Researcher: The target is a fungal BolA-like protein, with this sequence: MLARLRPRSLRFYSTPSPPSGLSNNERALYQKLAKRFSPTALNVQDVSGGCGDFYAIVIASDEFKGLSKIKQHKLVNSALAEEIKSMHGLQLQTMLPGGK

The starting binder is a nanobody: EVQLLESGGGEVQPGGSLRLSCAASGFTFSDYTMSWYRQAPGKQREWVSTINMDGTTYYAESVKGRFTISRDNAKNTLYLQMSSLRAEDTAVYYCAAGREYFFFGGATPESFMDYWGQGTLVTVKP

Here is the predicted structure of the unmutated complex.
């Protein structure tokens, strides 16, 4: 390691604060994913009108480098294994930092 | 350009079988969850079956045990094998594709489907 960590060198080098207005379930998912993946972008939305049946998630993380899309999806689904038991569906978009 | 083209529809007697195909082009087929929907005359379109990108499958209760969804990623083709057909299965059947989607049970909402085919008619004679 050349230099050590510089405090201002990254925007989201740890768990970012959730956006305001998230439901309890959205917030729980958001916080879990933020902690597990240290994402550079993260969006969690209940798309079932608040029922918790369907979510749309967009997540960008360095943890996805070198993985196929299926393997990236498996990492996220494994991290959410308990939460998925109460979902009917999940639209999941995984990407590298910078949008790909 | 994205295309989904259904085929294999036709007339069949009750208790008979048909196999529907959906040929896909213009996108990376293996990155999409694929679904079948159907619309009977005068009715709302309803979900029939979904196959996720990892091959897991789900079915509407009305078709469970009679219909089998499958996909061949090498041929960019989605299939629906229909057996023990009934008059109430008469409908136009549509193929649909949703990008980077996982489904864990229950009906797949149409709003998650980015692309749709034109449909193929299945008629089960009384």
């Amino acid at each position: 390691m050349l230099a050590r960590l510089r405090p201002r060198s990254l925007r989201f080098y740890s768990t970012p604060s959730p956006p305001s207005g998230l439901s309890n379930n959205e917030r729980a998912l958001y916080q879990k994913l933020a902690k597990r993946f240290s994402p550079t972008a993260l969006n969690v939305q209940d798309v079932s009108g608040g029922c918790g049946d369907f979510y749309a998630i967009v997540i960008a993380s360095d943890e996805f480098k070198g993985l196929s899309k299926i393997k990236q999806h498996k990492l996220v689904n494994s991290a959410l294994a308990e939460e998925i038991k109460s979902m009917h569906g999940l639209q999941l978009q995984t990407m590298l930092p910078g949008g790909k | 350009e994205v295309q989904l083209l259904e085929s294999g529809g036709g007339e069949v007697q009750p208790g008979g079988s048909l196999r529907l195909s959906c040929a896909a082009s213009g996108f990376t087929f293996s990155d999409y969850t694929m679904s079948w929907y159907r619309q009977a005359p005068g009715k709302q379109r309803e979900w029939v079956s979904t196959i996720n990108m990892d091959g897991t499958t789900y079915y509407a209760e009305s078709v469970k045990g009679r219909f089998t969804i499958s996909r061949d990623n090498a041929k960019n083709t989605l299939y629906l094998q229909m057996s023990s057909l009934r008059a109430e299965d008469t409908a136009v059947y549509y193929c649909a594709a949703g990008r980077e989607y996982f489904f864990f049970g229950g009906a797949t909402p149409e709003s998650f489907m980015d692309y749709w085919g034109q449909g193929t008619l299945v008629t089960v004679k009384p």

How does it sit on the target?

Modeller: Mostly through CDR3. With each chain numbered sequentially, not by an antibody scheme, binder E100 and F102 form backbone hydrogen bonds with target strand residues L92 and L90, and both touch H73 on a target helix. Binder F104 and G105 bond to the backbone of target loop residue H88, while binder P109 and F112 rest against target F54. All structures and outcomes here are computed, not measured, with each replacement judged by how a prediction rates the interface.

Researcher: Binder F102 lies against target H73 and L92. What does F102I do?

Modeller: It ranks lower than the start, which remains the working design. The variant cannot be placed reliably, so I can only suggest that a branched side chain substitutes poorly for a flat ring between helix and strand.

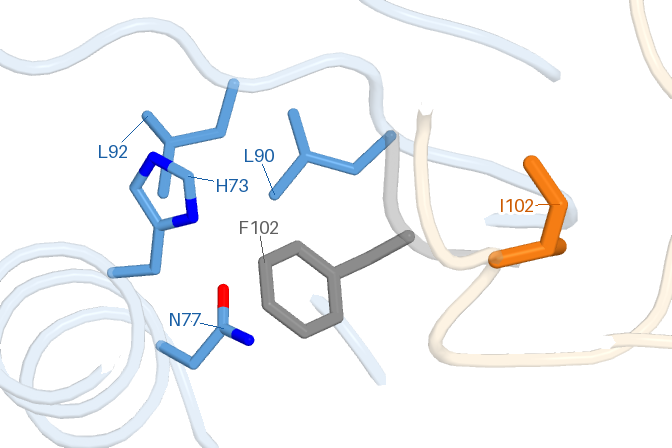
F102I, with the old side chain in gray, the new in orange, and target H73, N77, L90 and L92 in blue. Throughout, dashed lines are the polar contacts of just the one model drawn; the text goes by what most predictions agree on, which may be fewer bonds.

Researcher: Binder F104 touches target I84, M87, H88 and G89. How does F104A fare?

Modeller: The calculation disfavors it and finds no dependable placement. Alanine is probably too small to cover this partly hydrophobic patch.

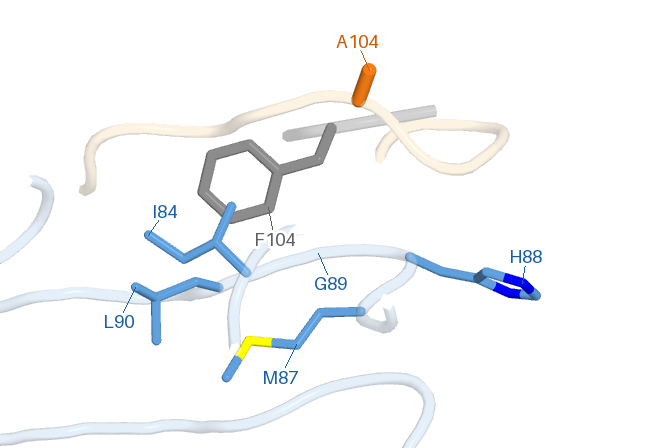
F104A beside target I84 and M87 through L90.

Researcher: And P109L, where the binder's proline meets target F54?

Modeller: It ranks far higher and becomes the working design. Leucine still meets F54, binder E100 gains contact with target K69, and the hydrogen bond from binder G105 to target H88 changes form. Leucine may fit the ring better, or removing proline's backbone constraint may let CDR3 settle.

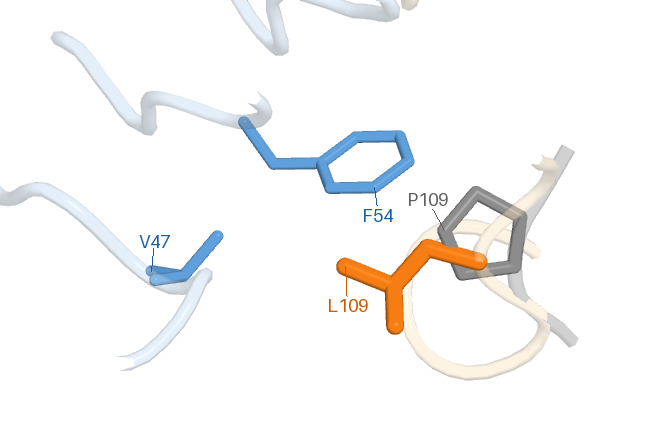
P109L with target V47 and F54.

Researcher: Binder E100 now touches target K69, H73, L92 and Q93, with a salt bridge to K69 and hydrogen bonds to H73 and the L92 backbone. What about E100D?

Modeller: The modelled interaction gets stronger, so the working design is now E100D/P109L. Aspartate keeps only the salt bridge and backbone bond, but binder D31 gains a salt bridge to target K69, and binder R99 a backbone hydrogen bond with target Q91. The shorter acid may give its neighbours room to engage.

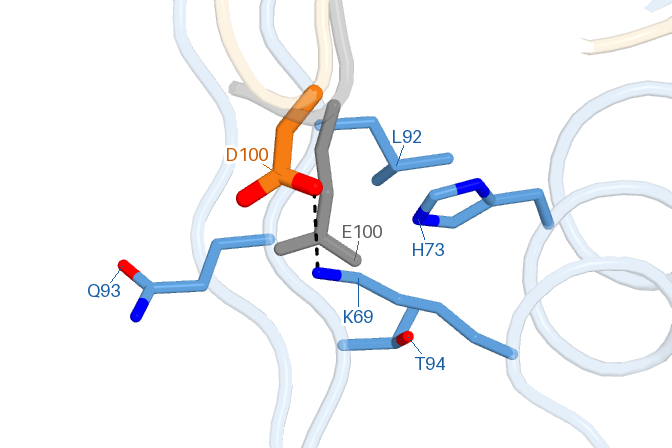
E100D among target K69, H73, L92, Q93 and T94.

Researcher: Binder G106 only grazes target H88. What happens with G106L?

Modeller: That variant ranks far lower. Leucine also just grazes H88. Binder Y101 gains contact with target L90, but binder D100 loses its salt bridge to target K69. Glycine allows backbone angles that other residues resist, and the loop may need them here.

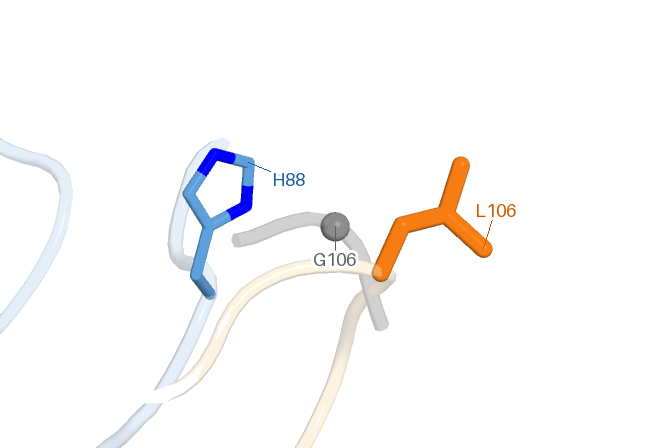
G106L next to target H88.

Researcher: In the working design, binder F104 contacts target I84 and M87 through L90. How does F104L compare?

Modeller: The modelled interaction gets much weaker. Leucine keeps the backbone bond to target H88 and most contacts, but misses target L90. Hydrophobicity alone seems insufficient without the ring's reach and shape.

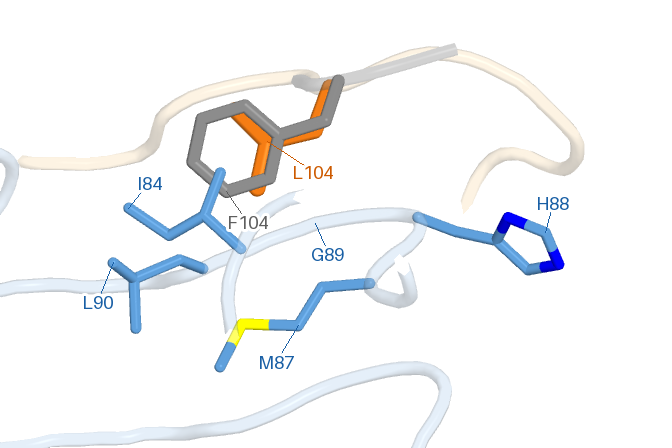
F104L with target I84, M87, H88, G89 and L90.

Researcher: And F104D, facing that same patch?

Modeller: It is strongly disfavored, with no trustworthy arrangement of the complex. Aspartate removes the ring and would probably bury a charge near nonpolar side chains, which is costly.

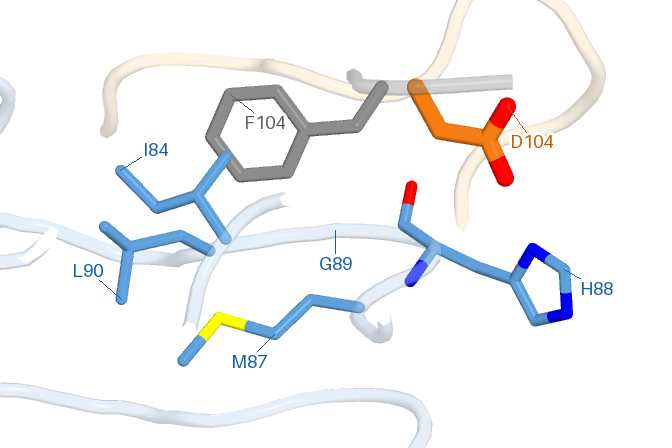
F104D alongside target I84 and M87 through L90.

Researcher: Binder L109 rests on target F54. What does L109W give?

Modeller: A lower rank, although tryptophan reaches target V47 and S48 as well as F54. The contacts don't explain the drop, though the bulkier side chain may be harder to accommodate.

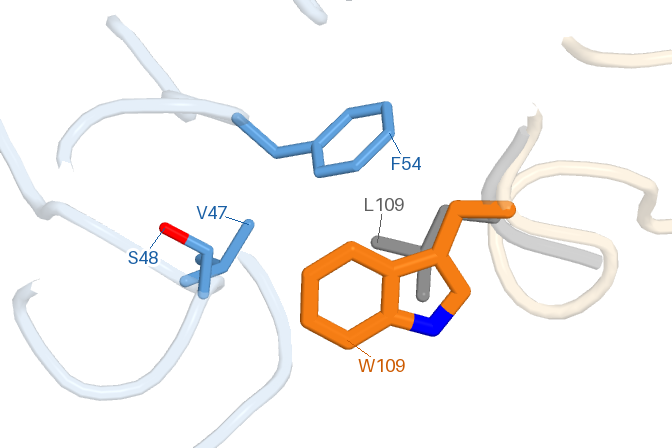
L109W near target V47, S48 and F54.

Researcher: Binder G105 makes a backbone hydrogen bond to target H88. What about G105S?

Modeller: It ranks far below the working design. Serine hydrogen bonds with target H88 and the backbone of target M87, and binder Y101 gains contact with target L90. Those gains don't account for the result. Perhaps a side chain strains this part of the loop by more than the new bonds repay.

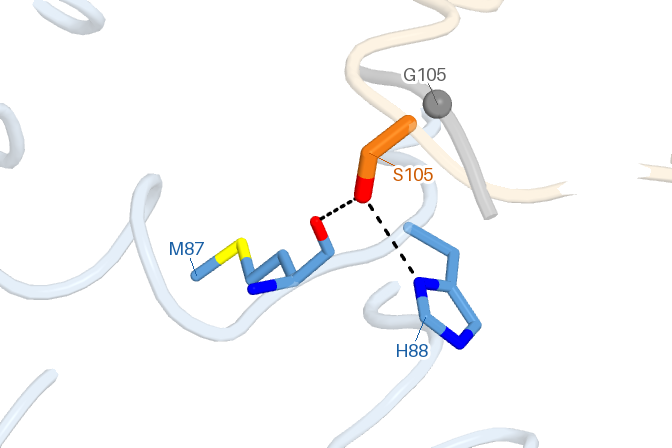
G105S with target M87 and H88.

Researcher: Binder F102 still touches target H73 and L92. How does F102V do?

Modeller: The modelled interaction weakens. Valine keeps the backbone bond to target L90 but loses both of those contacts. Binder F112 picks up target L90, while binder R99 loses its bond to target Q91. Valine is probably too short to span the gap the ring fills.

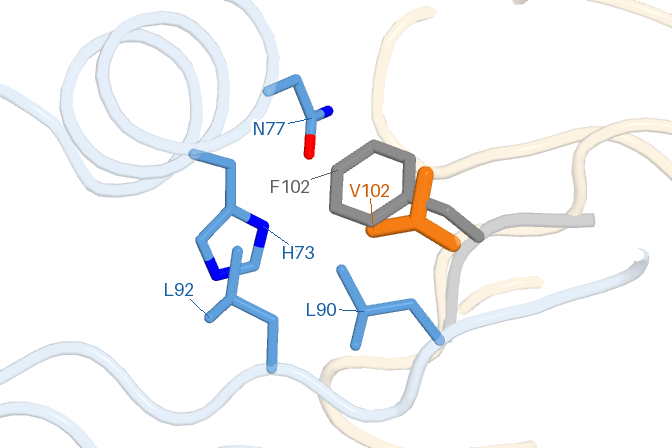
F102V beside target H73, N77, L90 and L92.

Researcher: And F102K, replacing that same ring?

Modeller: The calculation disfavors it too. Lysine retains the backbone bond, and binder Y101 gains contact with target L90, but position 102 again loses target H73 and L92. Length apparently cannot stand in for an aromatic face.

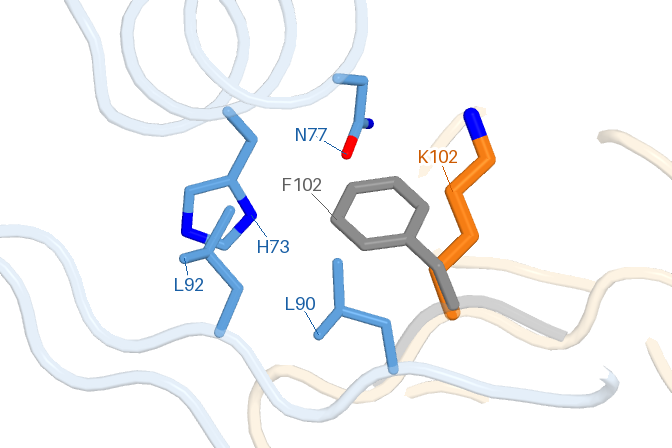
F102K amid target H73, N77, L90 and L92.

Researcher: What does F104N do, where the binder's ring covers target I84 and M87 through L90?

Modeller: It ranks far lower, and its placement is uncertain. Asparagine is neutral, so charge alone is unlikely to explain the aspartate result. Losing the large hydrophobic ring is what the replacements here have in common.

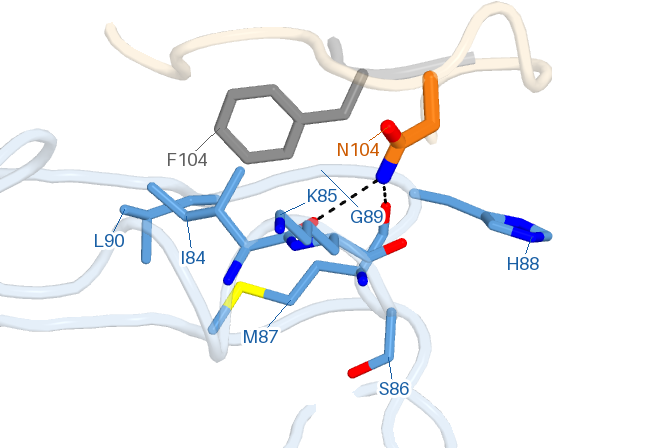
F104N with the target stretch from I84 to L90.

Researcher: Binder T108 makes only glancing contact with target F54. What about T108Y?

Modeller: The variant is disfavored. Tyrosine finds no consistent partner on the target, and binder D100 loses its salt bridge to target K69. The effect may be indirect, through a shift in CDR3.

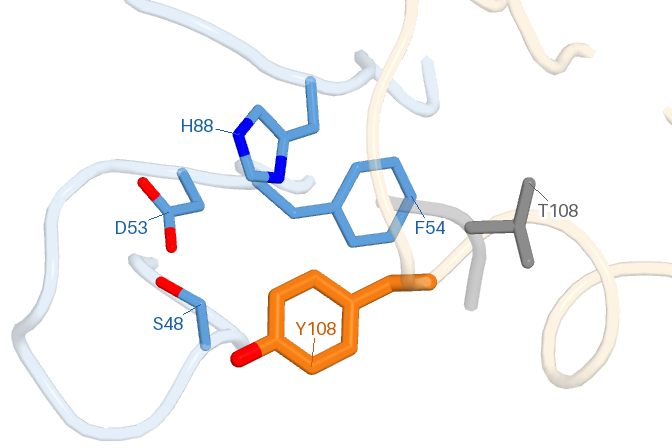
T108Y with target S48, D53, F54 and H88.

Researcher: In CDR1, binder D31 lies against target K69 and forms a salt bridge with it. How does D31I fare?

Modeller: The modelled interaction gets weaker. Isoleucine makes no lasting target contact, and binder D100 and R99 lose their bonds to target K69 and Q91, respectively. R99 also no longer sits near the like-charged K69, but any relief seems insufficient. The acid probably helps hold this charged cluster together.

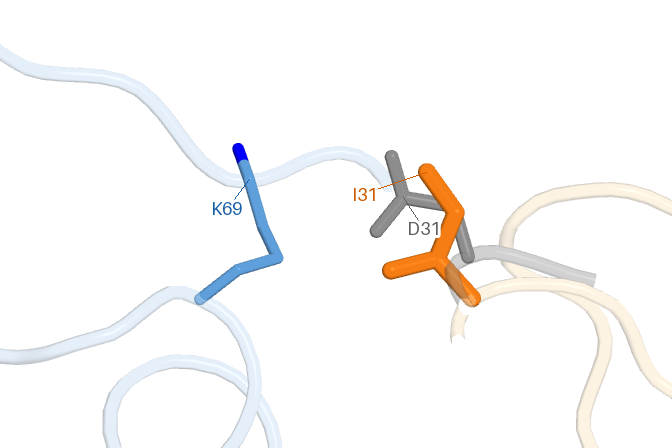
D31I and target K69.

Researcher: What of G106D, at the binder glycine that brushes target H88?

Modeller: It ranks far lower. Aspartate scarcely meets H88, and neighbouring binder G105 loses its hydrogen bond to that residue. With both a nonpolar and a charged replacement strongly disfavored, glycine's small size or flexibility is the likely requirement.

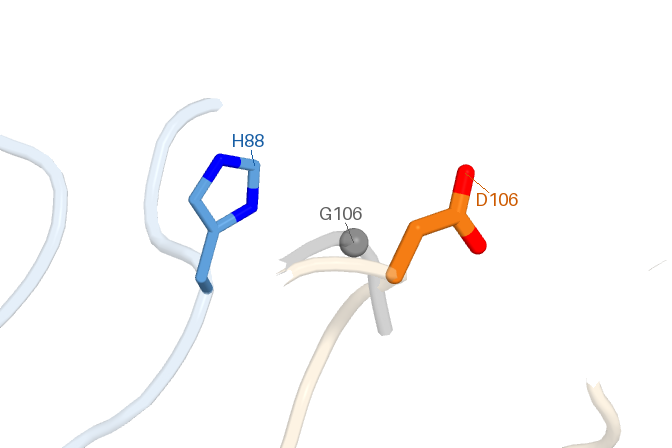
G106D beside target H88.

Researcher: And F102W, where the binder's phenylalanine meets target H73 and L92?

Modeller: The modelled interaction gets much stronger, and this becomes the working design. Tryptophan touches target I70 and H73 rather than L92, hydrogen bonds to H73 and keeps the backbone bond to target L90. Binder D54 in CDR2 gains a salt bridge with target K74, and binder D100 now touches H73. The indole probably suits this helix because it offers both a broader aromatic face and a hydrogen bond donor.

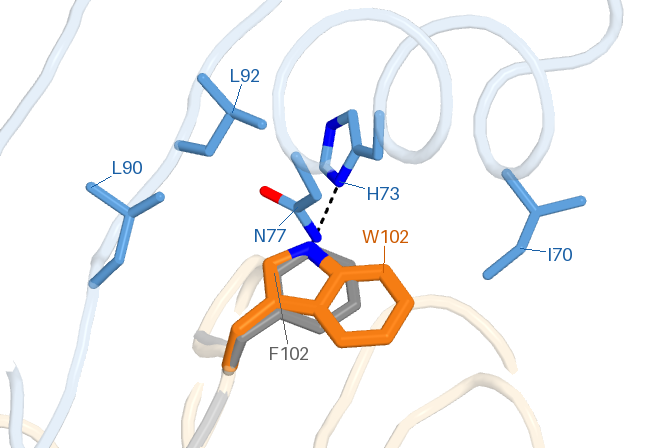
F102W with target I70, H73, N77, L90 and L92.

Researcher: Which variant ranks highest overall?

Modeller: E100D/F102W/P109L, which ranks far above the start and has a confidently predicted interface. Its sequence is: EVQLLESGGGEVQPGGSLRLSCAASGFTFSDYTMSWYRQAPGKQREWVSTINMDGTTYYAESVKGRFTISRDNAKNTLYLQMSSLRAEDTAVYYCAAGRDYWFFGGATLESFMDYWGQGTLVTVKP

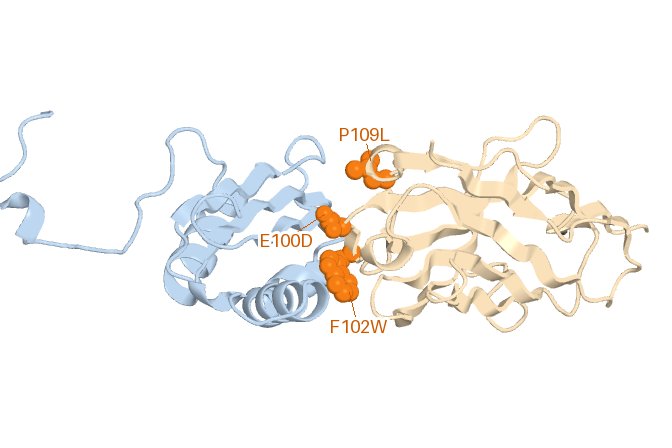
The whole final complex, with the target in pale blue, the binder in pale orange, and the side chains changed by E100D/F102W/P109L as orange spheres.

Researcher: What does this target want from a binder?

Modeller: The predictions favor a CDR3 that hydrogen bonds through its backbone along target H88, L90 and L92, anchored by aromatic side chains. That means tryptophan at binder 102, against target I70 and H73, and phenylalanine at binder 104, over target I84 and M87 through L90. Binder L109 and F112 cover target F54, with leucine preferred to proline or tryptophan at 109. Acids face the target's lysines: binder D31 and D100 pair with K69, and binder D54 with K74, although neither D54 nor F112 is varied here.

The predictions disfavor giving up the rings at binder 102 or 104, replacing the acid at 31 with isoleucine, or putting tyrosine at 108. They also favor keeping glycine at binder 105 and 106, even where a side chain would add hydrogen bonds.